# Mutating a Minibinder Against an Actinomycete Synthase

A lone phenylalanine on a strand stood out in this binding site, which was otherwise largely helical and rich in alanines and charged side chains. It belonged to the target, 2-succinyl-6-hydroxy-2,4-cyclohexadiene-1-carboxylate synthase from Actinomycetes.

Target sequence: MSDALAFKEFGAGVPVLGLHGWLADHRLLTGCLEPVFAARSGYRRLYPDLPGMGGSPCGSVRDSAGMVAAVSAFVDARLGSARFLLIGQSYGGYLARELVRQRPDQVLGMALLCPMGTELEPARRTVPPRAVLRRDPALVAALEPAFTDVAVVQSAATLARFRAEVASGQAIADRAALASVRENWALAVPPETGAPYERPVLVLTGRQDSSTGYAEQYALLGHYPRASYAVLDRAGHNLQFEQAVLFETLVDEWLDRVEEERERACRSSPSRCSPAAHRSRRPRSRNA

Starting minibinder, 85 residues: NQFIFLLILEYFKMAERYTKEGAKEQKEIIKDYLEDDLKNGEITKKQYDKILKLAFTFIDLYYKTKDKAIIENFKKQLKEILEEN

A model of the two together, with the target as the first chain:
Amino acid sequence: MSDALAFKEFGAGVPVLGLHGWLADHRLLTGCLEPVFAARSGYRRLYPDLPGMGGSPCGSVRDSAGMVAAVSAFVDARLGSARFLLIGQSYGGYLARELVRQRPDQVLGMALLCPMGTELEPARRTVPPRAVLRRDPALVAALEPAFTDVAVVQSAATLARFRAEVASGQAIADRAALASVRENWALAVPPETGAPYERPVLVLTGRQDSSTGYAEQYALLGHYPRASYAVLDRAGHNLQFEQAVLFETLVDEWLDRVEEERERACRSSPSRCSPAAHRSRRPRSRNA
Amino acid sequence: NQFIFLLILEYFKMAERYTKEGAKEQKEIIKDYLEDDLKNGEITKKQYDKILKLAFTFIDLYYKTKDKAIIENFKKQLKEILEEN
């Protein structure tokens, strides 16, 4: 009752669930993903605010198992038995991987955006050193450390995206309530325990991501044989707007792979078809 | 001030790729950003009303015409609103 998650919802059709990262809210994902889905039809996008973040109270959640349980209850309440696509950023990527472990047949594909790697504790992670590879000379005002400590591309555009989509959630997160979760955020077993997940996956990482890095995520690929793994140059933990064109292109290609697999399965076993999703044709540049 | 300008231009720039339904949904996202800036004192109520009306008018016009020249006129008018006292 009081544990219902606040969320944003757009469109209709095949459900897509977006799980934002630690101390953020739905705005982290709506800002970068809605441009991709605005060029398609037949997807129903749901962006819950995780417990203790955005508009969702932390309630009784005290660890990552509780976080996953809250998301799982949201899936049951809003999607029932419908199959869905899953997208997770950073800590939300860790939760997404566990949700796939718990319900692999219900998840049609997974995209991981700067996911936490195999090492959960920041001090033990394999990450590159902090780097600023681009700073707009016109950006002359004193900038908040939350941006400058993370941003690899520092421009008026990335600062605007950071403030609107990242800092906005950071400002309202219930850090006191989340302290227990942070101290207990390792799940009992790795999400990659058990059988491999064989549906299309995308793993996007930043070459200069000093928070979650890129190298550890390669170790995950053995569990995800249909994963594309990319390490984007000139990109940190917010690659979704530091390299927006590449991000959108790769998410878009992942959606093509999911649709292709659904069409193939539908031809082989029509009773497994969902009737709602379809590709809209996206114009491609062709130069003569 | 300049952050609202860049946020709206980024979403507006992407409008040429949107379906009709997608363009409608992008209006909701733009409105959410503007509401946050109004609440935080980054823009005045007068600026909020002008920017919202301008953005929705030009998004609809660009979607119907696909005329990129409209984007430059939008940029100019938005800058003038943001520079008001």

The binder met the target with its first two helices and the loop between them. Helix 1 lay against target A156 and A160, the loop crossed target P35 and A38, and helix 2 covered the phenylalanine, F10, while forming salt bridges with target K8, R27 and R45. Each step mutated the parent sequence, meaning the best design up to that point. However plausible they seem, all structures and binding effects here were computed, not measured.

## Step 1: E25D

Predicted affinity rose with E25D. In helix 2, the glutamate had rested on target F10, hydrogen-bonded to the backbone of G11 and paired with R45, while sitting near the like charge of target E34. Aspartate, one methylene shorter, kept all of this except the hydrogen bond, and binder Q26 eased away from target E34. These contacts did not explain the gain. D25 was carried forward.

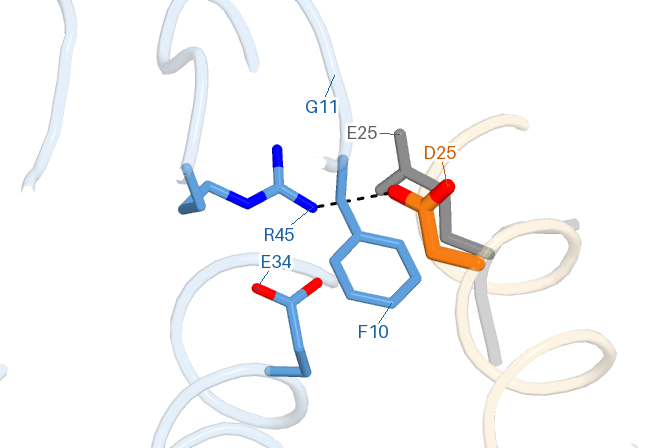
E25D is shown with target F10, G11, E34 and R45, the old side chain in gray, the new in orange and target residues in blue. The close-ups each come from a single predicted structure, whose polar contacts are dashed; the discussion ignores those that don't recur across predictions.

## Step 2: G22I

G22I was expected to be a much weaker binder. The glycine, early in helix 2, had only grazed target A38, and the mutant could not be placed reliably on the target. A bulky, β-branched side chain may have crowded this corner or strained the turn out of the loop. Glycine stayed.

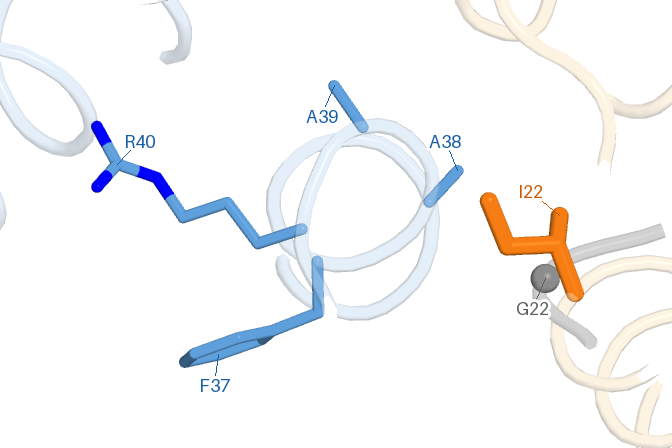
G22I is shown beside target F37, A38, A39 and R40.

## Step 3: R17H/Y33W

R17H/Y33W left predicted affinity essentially unchanged. In helix 1, arginine had brushed target A38 and A39, and histidine made similarly faint contact with A39 and the target's tail. In helix 2, tyrosine had leaned on target A164 and hydrogen-bonded to E165, whereas tryptophan lost that bond and scarcely reached A164. New packing of binder L7 on target A160 and R161, and of binder Y18 on target P35, may have compensated. Neither mutation was kept.

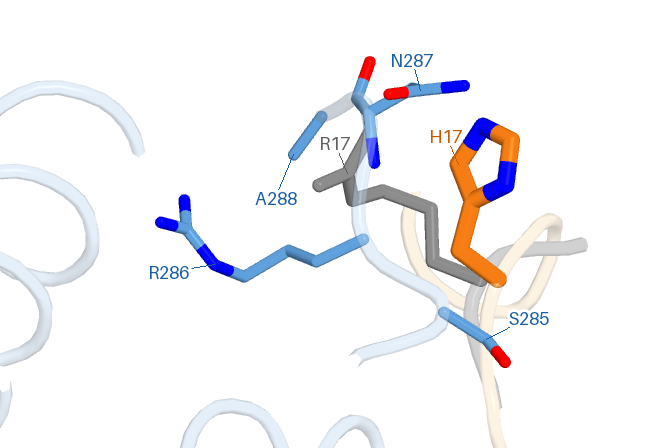
R17H appears with target S285, R286, N287 and A288.

## Step 4: Y18H

With Y18H, the design was less likely to bind, by the model. The loop tyrosine had rested against target A38, and no trustworthy complex emerged for histidine. Its smaller, more polar ring was perhaps a poorer partner for an alanine methyl group. The parent sequence stood.

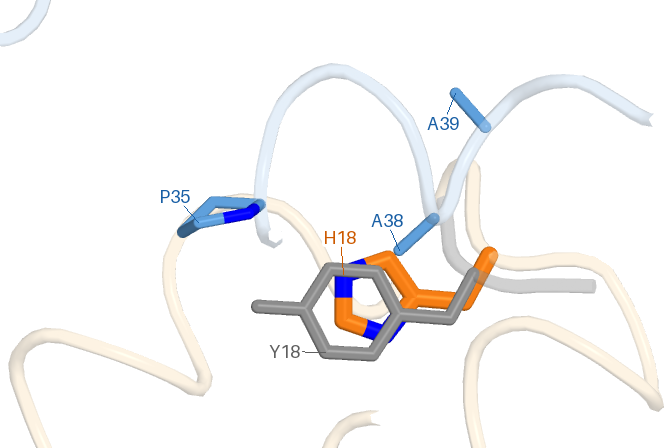
Y18H is drawn with target P35, A38 and A39.

## Step 5: E10T/R17E

Predicted affinity fell with E10T/R17E, and the pair was dropped. Binder E10, in helix 1, had no stable partner, and R17 had only skimmed target A38 and A39. The mutant's placement was uncertain. Since R17 had paired with target E248 in the starting model, reversing its charge may have introduced repulsion, but the two mutations were not tested separately.

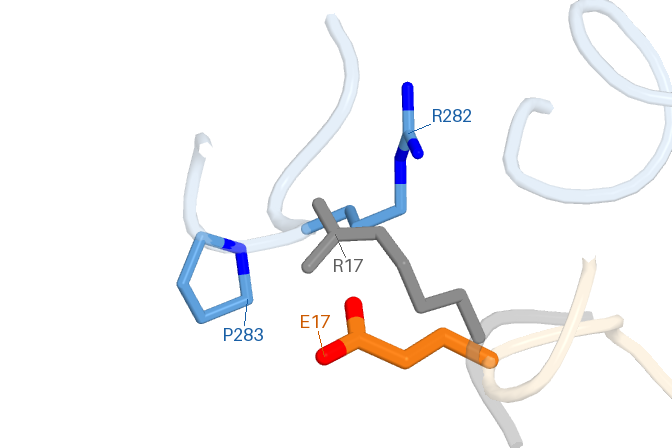
R17E is shown near target R282 and P283.

## Step 6: Q26E

Q26E sent predicted affinity sharply down and was rejected. The glutamine in helix 2 had lightly touched target E34, P35 and A38. Glutamate has nearly the same shape but would add a negative charge beside target E34, already close to binder D25. Repulsion was a reasonable inference, although there was no dependable structure to confirm it.

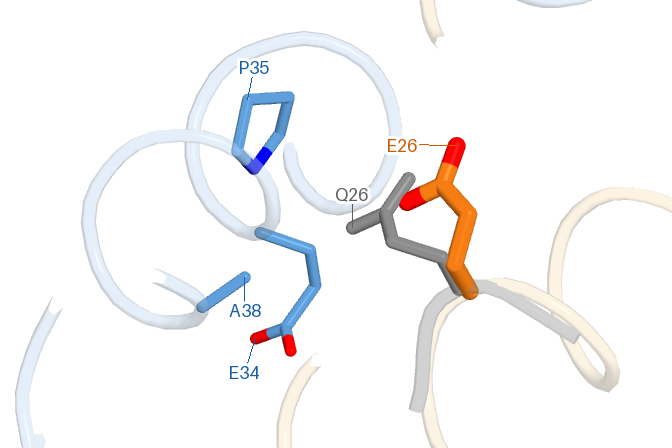
Q26E appears alongside target E34, P35 and A38.

## Step 7: R17L/T19I

The model judged R17L/T19I far less likely to bind and found no convincing arrangement for it. Binder T19 had tied the loop to target A38 through hydrogen bonds to its backbone, one of them from main chain to main chain. Isoleucine kept threonine's branching but lacked its hydroxyl, while leucine removed the charge of the loosely engaged R17. Either loss could have mattered, and both mutations were discarded.

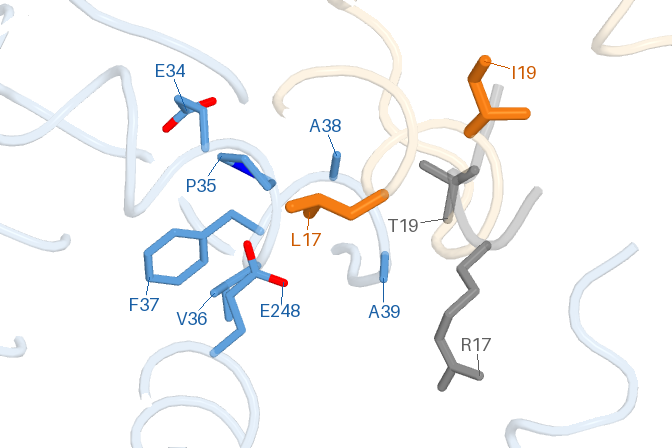
R17L/T19I is laid onto the parent's pose, with target E34 through A39 and E248.

## Step 8: Y18L/D25H

Y18L/D25H produced a large fall in predicted affinity, with no reliable bound structure. In the parent, binder Y18 had contacted target A38, and D25 had lain on target F10 while pairing with R45. A mostly neutral histidine could not replace that salt bridge, a plausible cause, though leucine may also have contributed. The parent sequence was retained.

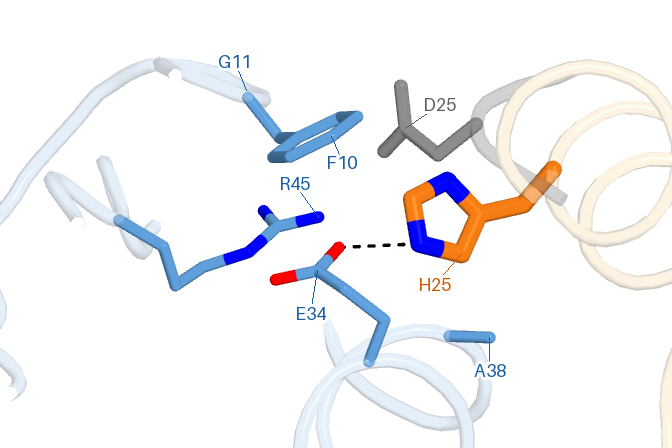
D25H is drawn among target F10, G11, E34, A38 and R45.

## Step 9: Y18M

Y18M was expected to be a weaker binder. The flexible, nonpolar methionine lay against target A38 as tyrosine had, and binder M14 even gained contact with target P35. The contacts therefore offered no explanation for the decline. Tyrosine remained in the parent sequence.

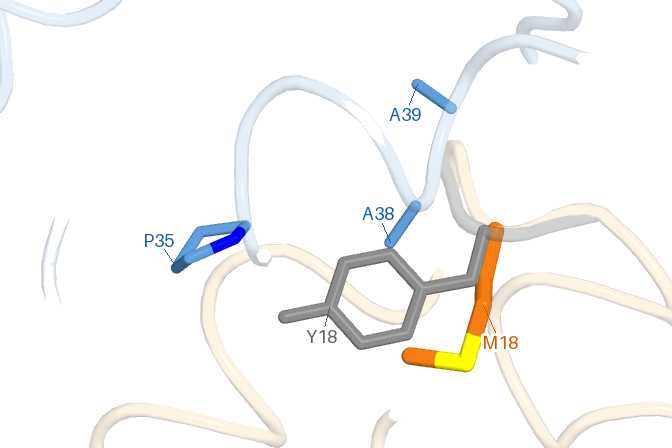
Y18M is shown with target P35, A38 and A39.

## Step 10: D32E

Predicted affinity rose steeply with D32E. The aspartate in helix 2 had formed a salt bridge with target K8. Glutamate instead hydrogen-bonded to target H26 and lay against H26 and R27. Elsewhere, binder L7 settled onto target A160 and R161, although binder R17 came near the like charge of target R282. Because the charge at position 32 was unchanged, the benefit probably came from the reach of one extra methylene. E32 entered the parent sequence.

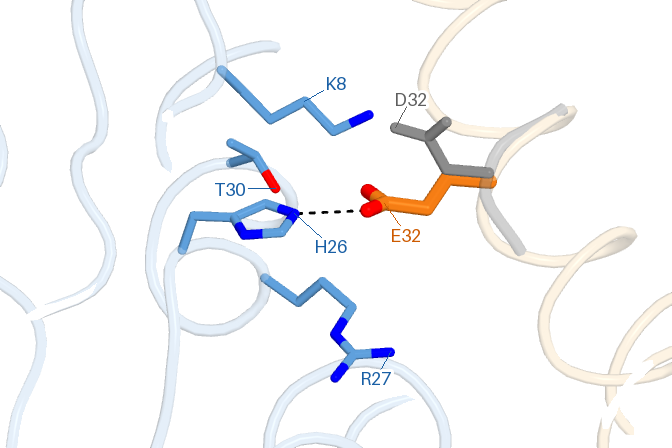
D32E appears with target K8, H26, R27 and T30.

## Step 11: Q26M/I29V

Q26M/I29V was more likely to bind, by the model. In helix 2, glutamine's hydrogen bond to the backbone of target E34 gave way to methionine packing against E34 and P35, whose ring offers a nonpolar surface. Valine kept isoleucine's contacts with target F10 and E34 but no longer reached T30.

Helix 1 also engaged more, with binder E10 meeting target A157 and binder Y11 meeting target G31 and R161, while binder Y33 lost its hydrogen bond to target E165. Both mutations were carried forward, though neither could be credited alone.

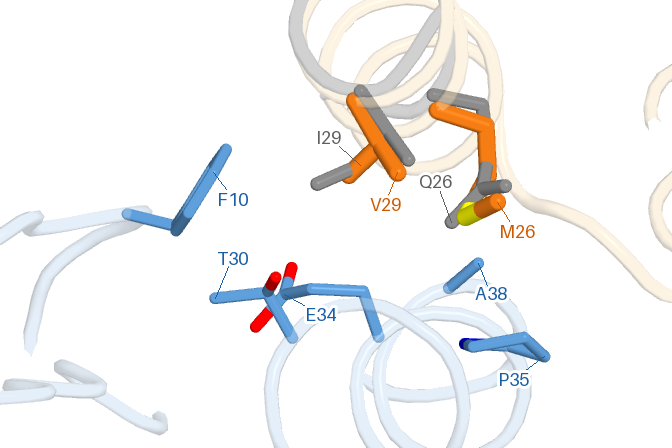
Q26M/I29V is shown with target F10, T30, E34, P35 and A38.

## Step 12: D25S/V29E

D25S/V29E was expected to bind much more weakly. Serine stayed on target F10 and hydrogen-bonded to E34, but gave up the salt bridge to R45. Glutamate at binder position 29 hydrogen-bonded to target T30, but lost valine's contact with F10 and put an acid against E34. The new hydrogen bonds, and an added contact between binder M26 and target A38, apparently could not repay these costs. The pair was rejected.

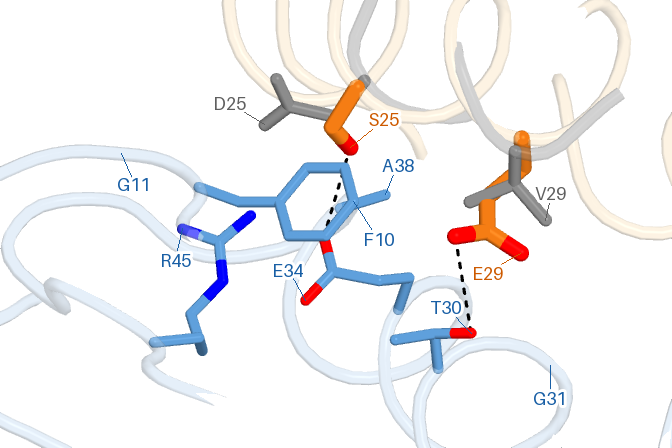
D25S/V29E is drawn with target F10, T30, E34, R45 and their neighbors.

## Step 13: F3Y/M26F

Predicted affinity dropped heavily with F3Y/M26F. In helix 1, binder F3 had nestled against target L159, A160 and R163. The more polar tyrosine lost L159, and binder L6 came away from target A160. At binder position 26, the rigid phenylalanine only grazed target P35, where methionine had fitted against both E34 and P35. Packing suffered at both sites, so either could have been responsible, and neither mutation was kept.

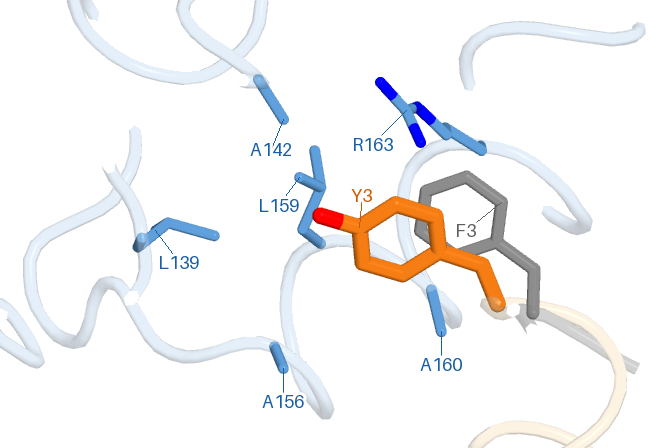
F3Y appears with target L139, A142, A156, L159, A160 and R163.

## Step 14: T57D

T57D made no appreciable difference to predicted affinity. Neither threonine nor aspartate made lasting contact with the target from this position in helix 3, consistent with a site outside the interface. The parent sequence kept threonine.

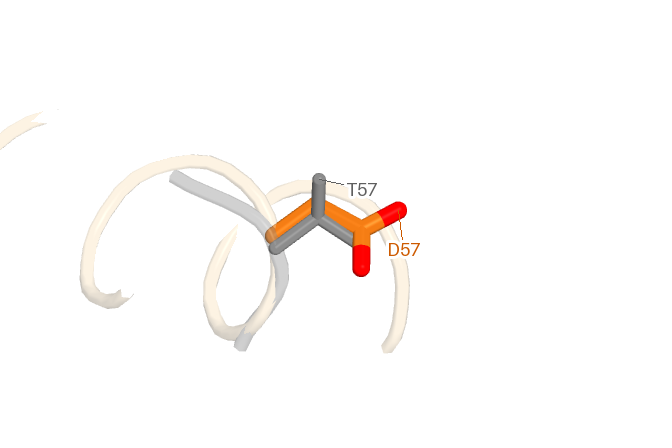
T57D is shown with no target residue close enough to draw.

## Step 15: E16L/Y18A

E16L/Y18A was expected to be a stronger binder, and both mutations were adopted. Position 16 in helix 1 had no stable target contact before or after. In the loop, alanine retained tyrosine's contact with target A38 but lost P35.

Along helix 1, binder F3 gained target A156, binder E10 traded contact with target A157 for a salt bridge to R161, and binder Y11 hydrogen-bonded to the backbone of target G31, while binder L6 lost target A160. A smaller loop residue may have let the helix settle differently, or leucine may have steadied the binder's own fold.

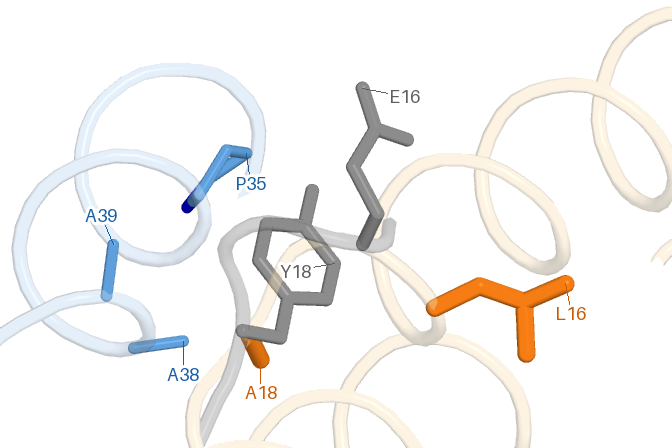
E16L/Y18A is drawn with target P35, A38 and A39.

## The final design

The best design carried E16L/Y18A/E25D/Q26M/I29V/D32E. Its interface was modelled with confidence, and its predicted affinity was far above that of the start.

Final sequence: NQFIFLLILEYFKMALRATKEGAKDMKEVIKEYLEDDLKNGEITKKQYDKILKLAFTFIDLYYKTKDKAIIENFKKQLKEILEEN

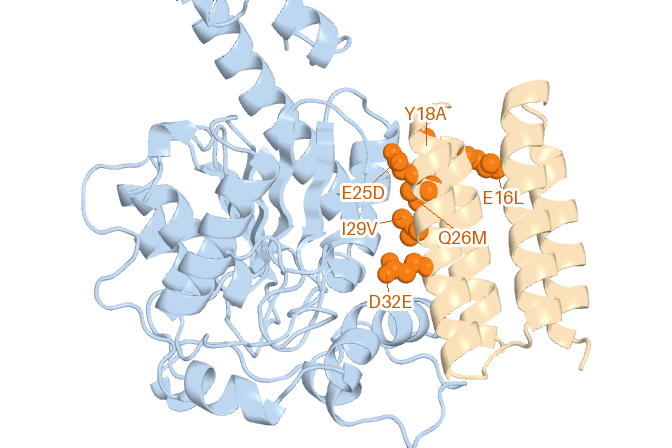
The final complex is shown with the target in pale blue, the binder in pale orange and side chains that differ from the start as orange spheres.

## What this target wants from a binder

On binder helix 2, the predictions favored acids of particular lengths: aspartate at 25 facing target R45, and glutamate at 32 reaching target H26 and R27, as well as K8 in the final model. Between them, the nonpolar M26 and V29 together suited target F10, E34 and P35. Binder Y33, again bonded to target E165, and binder D36, paired with target R27, completed this face.

In the loop, the favored design kept T19 bonded to the backbone of target A38, with glycine nearby at 22. Alanine at 18 did well alongside L16, whereas histidine and methionine did worse than tyrosine. On helix 1, binder F3, L6 and L7 covered the target's alanine-rich helix from A156 to A164, and binder M14 met target P35. Binder E10, Y11 and R17 supplied polar links to target R161, E165 and E248, respectively, although none was tested alone.

The predictions argued against an acid at binder position 26, beside target E34, and against isoleucine at 22. Paired mutations suggested, less firmly, avoiding an acid at 17 or 29, an aromatic ring at 26, tyrosine at 3, and the loss of T19 or of the negative charge at 25.